# Reading a minibinder interface on adenylate kinase

The target is adenylate kinase from the Parcubacteria group, possibly a single domain of it.

Target sequence: MDTKIYVAGKICSGKSTLAKKIAEHTGYPLISFGGILKDHLVRSDIPVTRESLQRIGQELIDQLGYDGFLRWSIEHSPQIQWNGPLIVDGLRHGTIYIRLVGLFPRGVLVYCVCDLGTQLARLMTRDQLDENDARETLSHETEQYVSELEASANLFFRPGDLADDFLAQLDALIKQQQ

Starting binder sequence: SEEVKRLLEKMAIYLFKVIMDINKLIRISINLLENPEGLSEEELEGVRKALAFFRRQFSKYFEMYEAVQEALKRQ

Co-folded model of the target and the binder:
Amino acid sequence: MDTKIYVAGKICSGKSTLAKKIAEHTGYPLISFGGILKDHLVRSDIPVTRESLQRIGQELIDQLGYDGFLRWSIEHSPQIQWNGPLIVDGLRHGTIYIRLVGLFPRGVLVYCVCDLGTQLARLMTRDQLDENDARETLSHETEQYVSELEASANLFFRPGDLADDFLAQLDALIKQQQ
Amino acid sequence: SEEVKRLLEKMAIYLFKVIMDINKLIRISINLLENPEGLSEEELEGVRKALAFFRRQFSKYFEMYEAVQEALKRQ
Repeated sequence: MDTKIYVAGKICSGKSTLAKKIAEHTGYPLISFGGILKDHLVRSDIPVTRESLQRIGQELIDQLGYDGFLRWSIEHSPQIQWNGPLIVDGLRHGTIYIRLVGLFPRGVLVYCVCDLGTQLARLMTRDQLDENDARETLSHETEQYVSELEASANLFFRPGDLADDFLAQLDALIKQQQ
Repeated sequence: SEEVKRLLEKMAIYLFKVIMDINKLIRISINLLENPEGLSEEELEGVRKALAFFRRQFSKYFEMYEAVQEALKRQ
């Protein structure tokens, strides 16, 4: 009824594609923090680029802190019923996840697993980087916050998993939140 | 130092796990209060007191987690 589905994973792991499949399956609305920032830039007539999204996201965190960024994000997504069923994509910070869990105790954390080689290939293509630059980009992701989310995940989507089996397990976990 | 940074990273991971386990207790407490069949009024009052205690512990451990994260920024 009010269960959140949180989708996490490393950069270029396929987590956003998985989030869309979950949304199609559940009928739950899908929100991402990146999407909220994108909508804000559009309303402000600022061109949306990877650079501008990264800049505004970091500026908000620097000015408001993580708690302030979460409050700002809720205020800037008024079409979303945060008290209802919702898929949340774009989690990158343990502090934000802990605050969401404190506000909405019923939730399922899904972690999208991807091997390093696949991540590198996707990142090199997406950002037009050579292997060394792509490896450096991936190394900036702190192992700590990824370890925290991975260690707390209720369900994993791994290479080779069948989508129908995964979605059936997700349905069972959502039912268990009641 | 690198040793201090490593210890703080470990502490943050353990605090995160403790916070998530406290949340499981909060969720179970809420579910019992919403589906109270088979529980006496005395048992339900016990669950209400436990929920209040778990919520206080959640906040306390989150403050510790935030303090560790601030210390990590200085490393």

All structures and outcomes described here come from computation, and none was measured in an experiment.

## The two ends of the interface

What happens with the swap A12->K? A12, on the binder's first helix, only grazes the target's Q144 and E148. The new design is expected to be a stronger binder, and it becomes the template, the best design so far and the base for the next step. K12 lies against the target's E148 and forms a salt bridge with it, while the binder's Q69 gains a hydrogen bond to target T95. Bringing a long, positive side chain to an acidic one may be what helps.

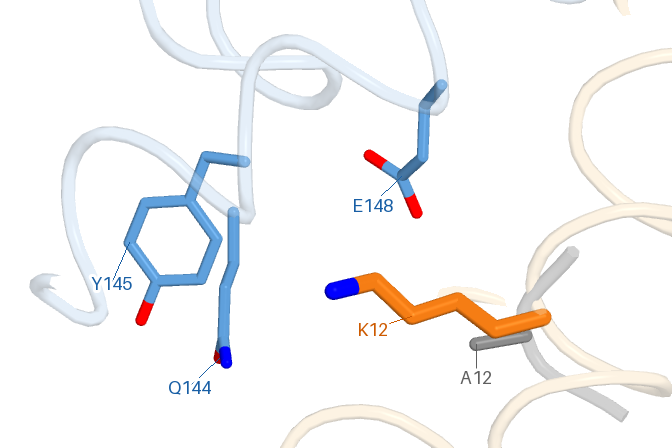
A12->K beside target Q144, Y145 and E148, with the old side chain in gray, the new one in orange and target residues in blue. The close-ups each come from a single predicted structure, whose polar contacts are dashed; the text goes by what most predictions agree on, which may be fewer bonds.

How does I30->V fare? Farther along helix 1, I30 rests on P105 in a target loop. A much weaker binder is expected, so the template keeps I30. Valine, one carbon shorter, makes no lasting contact. The binder's N23 also loses its hydrogen bond to the P105 backbone, and its R27 comes away from target R106 and Q177. Isoleucine's extra reach probably helps seat this whole stretch against the loop.

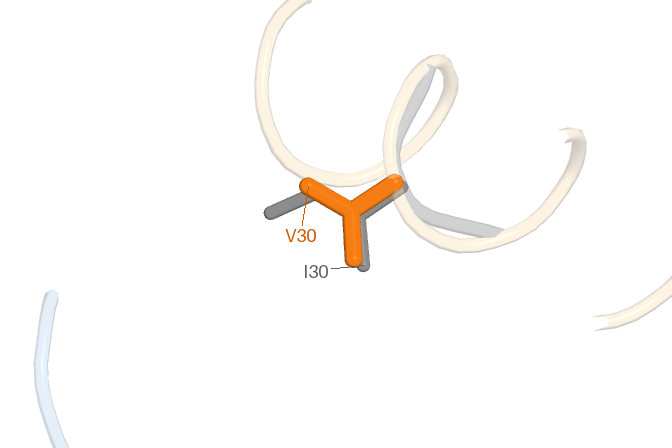
I30->V, with the old binder laid onto the new pose and no target residue near enough to draw.

What does Q69->H do? Q69, on the binder's second helix, hydrogen-bonds to target T95. Expected binding is about the same, and the template stays. H69 gives up that bond and only brushes target Y66, which suggests the bond contributes little.

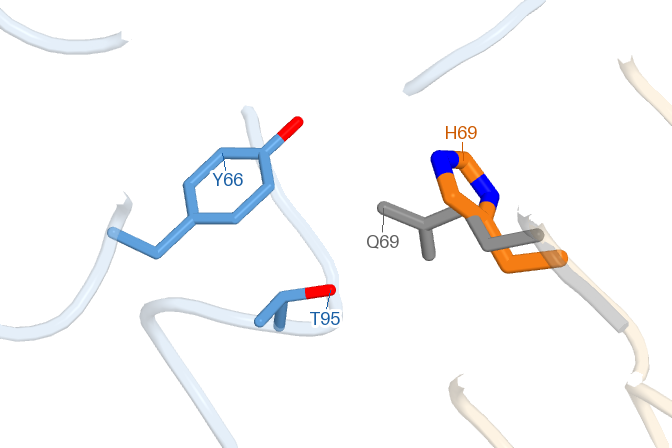
Q69->H near target Y66 and T95.

## Along helix 1

What follows from I19->T? The binder's I19 sits against I98 on a target helix. This design is expected to be a weaker binder and is set aside. T19 hardly reaches I98. Threonine branches like isoleucine but is smaller and carries a hydroxyl, likely a poor match for a hydrocarbon partner.

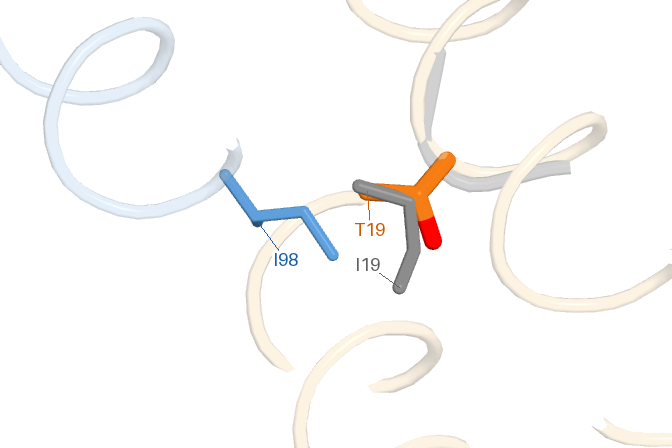
I19->T opposite target I98.

And N23->M, one turn along? N23 touches target V101 and hydrogen-bonds to the backbone of target P105. No real change in binding is expected, so N23 remains. Methionine cannot keep that bond, but it lies across target I98 and V101. The binder's E9 and I13 pick up target S147, and its Y65 reaches target G94, while its M20 leaves target I98 and its R27 loses contacts with target R106 and Q177. The gains and losses appear to cancel.

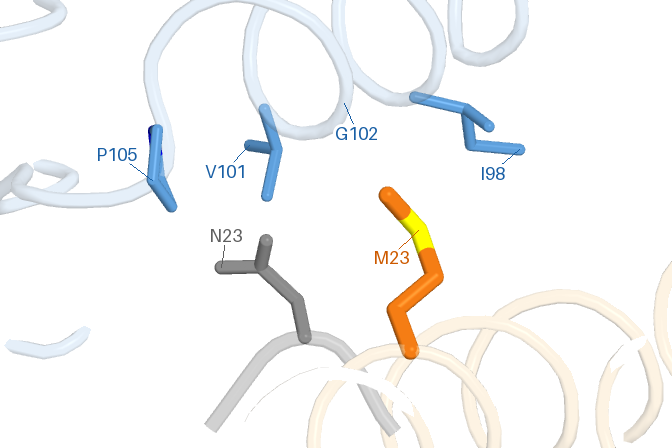
N23->M among target I98, V101, G102 and P105.

What comes of L32->R? The binder's L32 has no lasting contact with the target. The result is expected to be a stronger binder, and R32 joins K12 in the template. Arginine makes no lasting contact either, so the contacts do not explain the gain. A charged side chain may simply suit an exposed position better than leucine does.

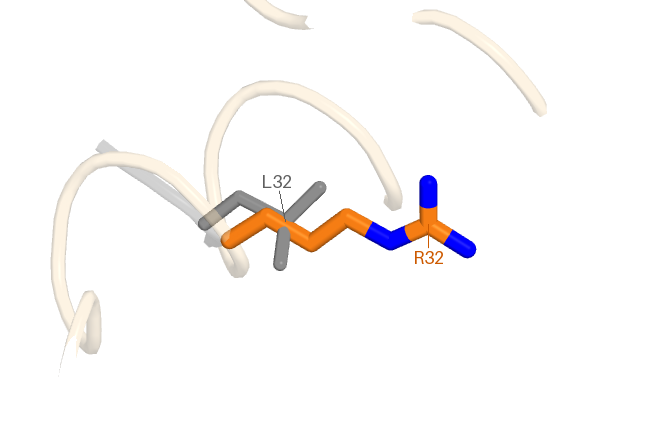
L32->R, with no target residue close enough to show.

How do R27->L and E34->R work together? R27 lies against target P105, R106 and Q177 and hydrogen-bonds to Q177, while E34 forms a salt bridge with target R106. The pair is expected to bind about as well as the template and is not kept. L27 touches only R106, and R34 puts a positive charge beside that same target arginine. The binder's N31 loses its hold on target Q177 and Q178, though its N23 settles onto target P105. The salt bridge seems dispensable here, unless one swap masks the cost of the other.

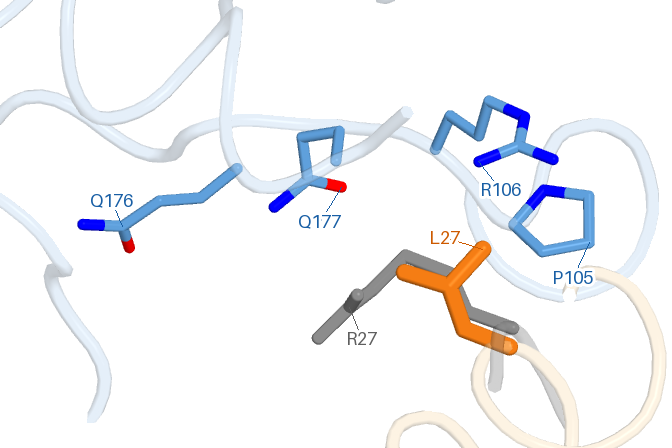
R27->L near target P105, R106, Q176 and Q177.

What about I19->V with E34->L? In the template, I19 touches target I98 and E34 pairs with target R106. This combination is expected to be a far weaker binder and is dropped. No reliable bound arrangement emerges, so there are no new contacts to read. Shortening position 19 is a plausible cause, given the threonine result, but the leucine could share the blame.

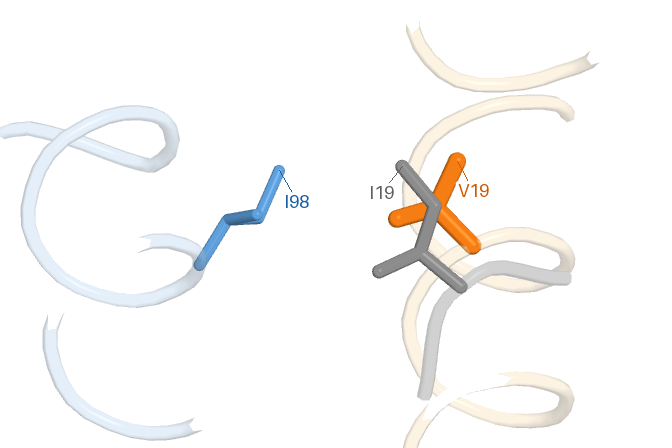
I19->V beside target I98.

## Helix 2 and its partners on helix 1

Where do K17->M and Y65->S lead? K17, on helix 1, touches target A151. Y65, on helix 2, lies against target T95, I98 and E148 and hydrogen-bonds to E148. Much weaker binding is expected, and the template is unchanged. The prediction cannot place this binder with confidence. Serine has a hydroxyl but lacks tyrosine's ring and reach, so it probably leaves a gap, although this step cannot separate the two swaps.

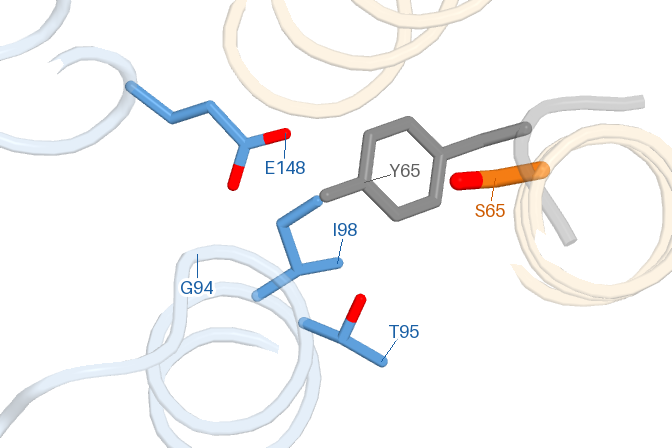
Y65->S with target G94, T95, I98 and E148.

What is the effect of R27->F with E66->D? The binder's R27 spans target P105, R106 and Q177, and its E66, on helix 2, just skims target T95 and R99. The design is expected to be a weaker binder, so neither swap carries forward. F27 touches only P105, and the shorter D66 has no lasting contact. The binder's N23 loses target V101 and P105, and its I30 also leaves P105. New contacts from binder E9 to target S147 and binder K12 to target E148 evidently do not compensate. The rigid ring may push its neighbours off the loop, though D66 could contribute.

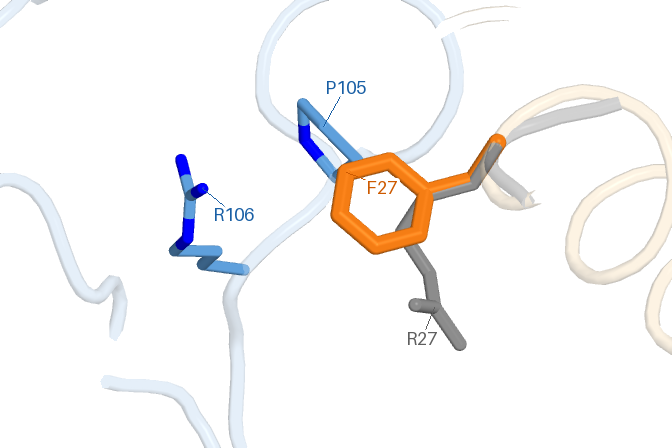
R27->F near target P105 and R106, with the old binder laid onto the new pose.

How does F62->W turn out? The binder's F62 nestles against target T95, I98 and R99. With tryptophan, it is expected to be a far weaker binder, and F62 stays. W62 keeps I98 and R99 but loses T95, and the binder's F58 slips off target V101. The larger ring probably fits poorly and shifts helix 2.

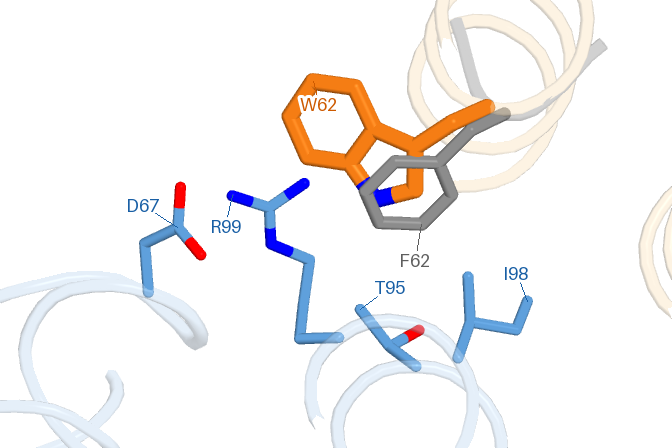
F62->W among target D67, T95, I98 and R99.

## The rim and the central patch

What does R6->K bring? R6, near the start of the binder's first helix, has no lasting contact with the target. The expected binding is essentially unchanged, and R6 is retained. Lysine keeps the charge and likewise stays clear of the target, so there is probably little for the interface to sense.

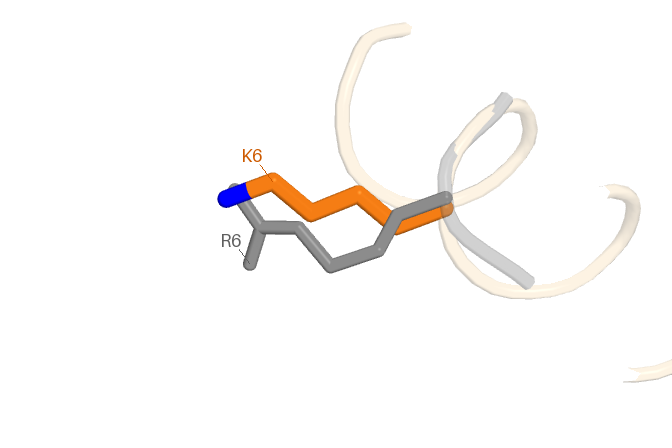
R6->K, with no target residue within drawing range.

What happens on reversing the first swap, with K12->A? In the current template's model, K12 only brushes target E148. The alanine version is expected to be an equally strong binder, or nearly so, and the template keeps K12. A12 grazes target Q144 and E148. The binder's E9 reaches target Q144, its Y65 reaches target G94, and its Q69 moves its hydrogen bond from target T95 to E148. This qualifies the first step: the salt bridge comes and goes, and lysine's advantage seems to depend on the rest of the design.

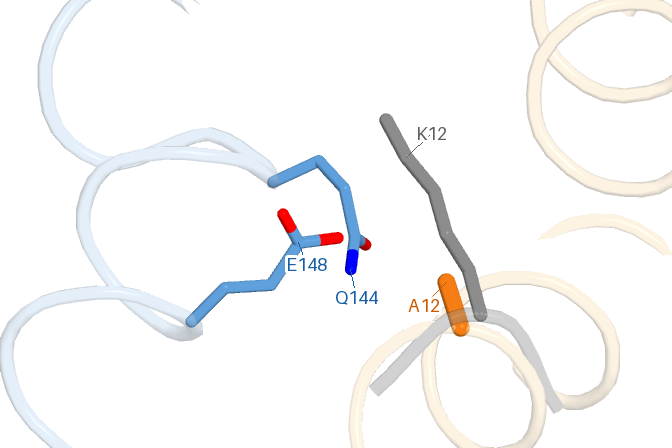
K12->A beside target Q144 and E148.

How does R27->F do when paired with E66->I? As before, R27 lies on target P105, R106 and Q177, and E66 skims target T95 and R99. A far weaker binder is expected, and both swaps are discarded. F27 touches P105 and R106, while I66 scarcely meets T95. The binder's K12 moves closer to target E148, but its N23 and I30 again lose their links to target P105, and its N31 loses a hydrogen bond to target R106. The repeated pattern points toward phenylalanine disturbing the loop contacts, although it is never tested alone.

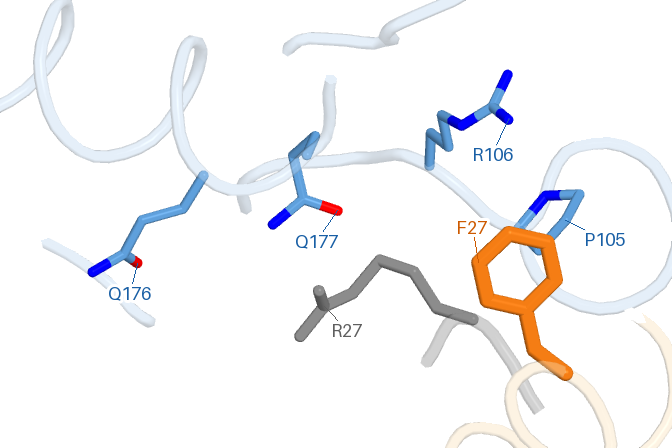
R27->F with target P105, R106, Q176 and Q177.

What does I19->T do now that the template carries R32? I19 still rests on target I98. Once more the design is expected to be a weaker binder, so isoleucine stays. T19 makes only glancing contact with I98, and the binder's I26 gains a contact with target P105. Seeing the same loss on two templates supports the idea that this spot needs a full-sized nonpolar side chain.

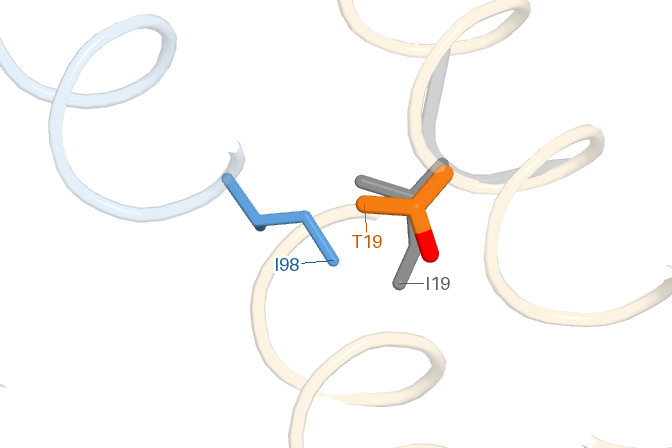
I19->T next to target I98.

What results from R27->V together with Q69->H? R27 contacts target P105, R106 and Q177, and Q69 hydrogen-bonds to target T95. This design is expected to be a stronger binder and becomes the template. V27 tucks against P105 and R106, while H69 hydrogen-bonds to target Y66 and lies against target Y145. The binder's I26 gains target P105 and its K12 closes on target E148, though its M20 leaves target I98. Compact valine may let helix 1 settle against the loop. Histidine alone made no difference on an earlier template, but it makes new contacts here, so the credit belongs to the pair.

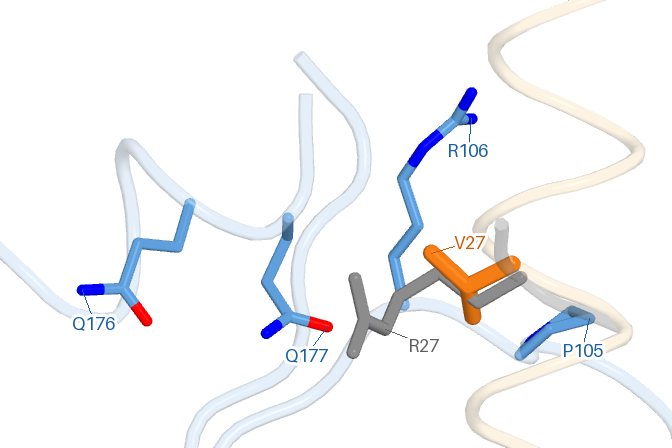
R27->V near target P105, R106, Q176 and Q177.

How do F16->Y and N31->D compare with this template? F16 is surrounded by target G94, Y97, I98, E148 and S152. N31 hydrogen-bonds to target R106 and to the backbone of target Q177 and Q178. The pair is expected to give a weaker binder and is not adopted. Y16 loses G94 and E148, and D31 forms a salt bridge with R106 but lets go of the backbone. The binder's Y65 also loosens against target E148, and its H69 loses the bond to target Y66. Tyrosine's hydroxyl may crowd a snug site, and aspartate lacks the amide that can donate to backbone carbonyls. Either could be responsible.

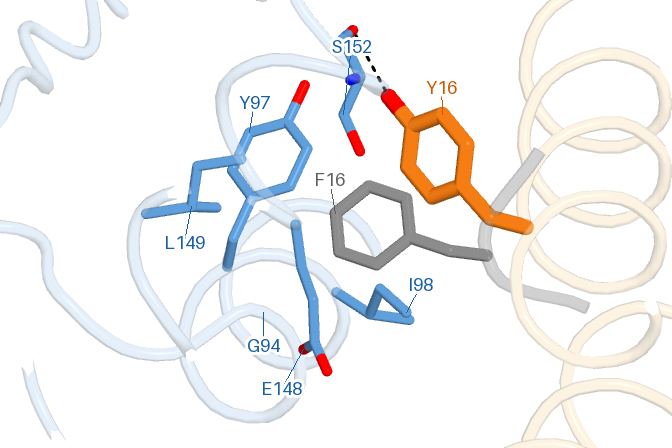
F16->Y among target G94, Y97, I98, E148, L149 and S152.

## The resulting complex

The best design overall carries A12->K, R27->V, L32->R and Q69->H. It is expected to be a far stronger binder than the starting design, and its interface is predicted with confidence.

Final binder sequence: SEEVKRLLEKMKIYLFKVIMDINKLIVISINRLENPEGLSEEELEGVRKALAFFRRQFSKYFEMYEAVHEALKRQ

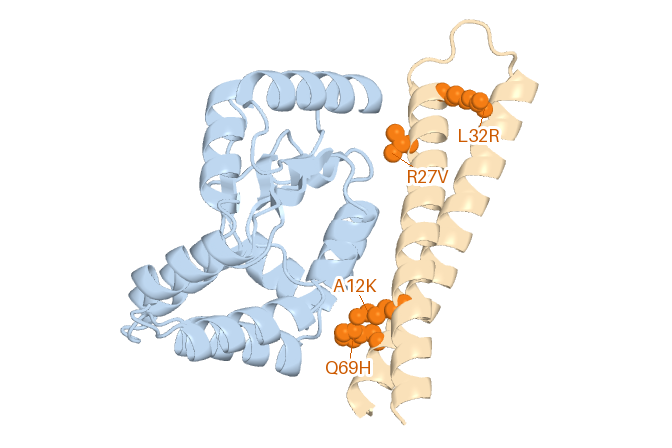
The whole final complex, with the target in pale blue, the binder in pale orange and side chains that differ from the start as orange spheres.

## What this target wants

The predictions favor close nonpolar packing on the target helix that carries I98 and V101. The binder supplies it with F16, I19, M20, F58, F62 and Y65, the last also hydrogen-bonding to target E148. Fit appears to matter: avoid the smaller, polar threonine at 19 and the bulkier tryptophan at 62. Valine at 19, serine at 65 and tyrosine at 16 also look risky, though each was tried only alongside another swap.

At the target's P105 and R106 loop, the predictions favor isoleucine over valine at binder position 30. Position 27 accommodates arginine, leucine or valine, with valine in the best design, while both designs with phenylalanine there are expected to bind more weakly. The amides of binder N23 and N31 bond to the target backbone, although methionine is tolerated at 23.

Around the rim, the best design pairs binder K12, E34 and E66 with target E148, R106 and R99, and sets binder H69 against target Y66 and Y145. Away from the contact surface, arginine is favored over leucine at binder position 32. The charge pairs seem more negotiable than the packing, so the predictions favor preserving the fit around target I98 and P105 first and tuning the rim afterward.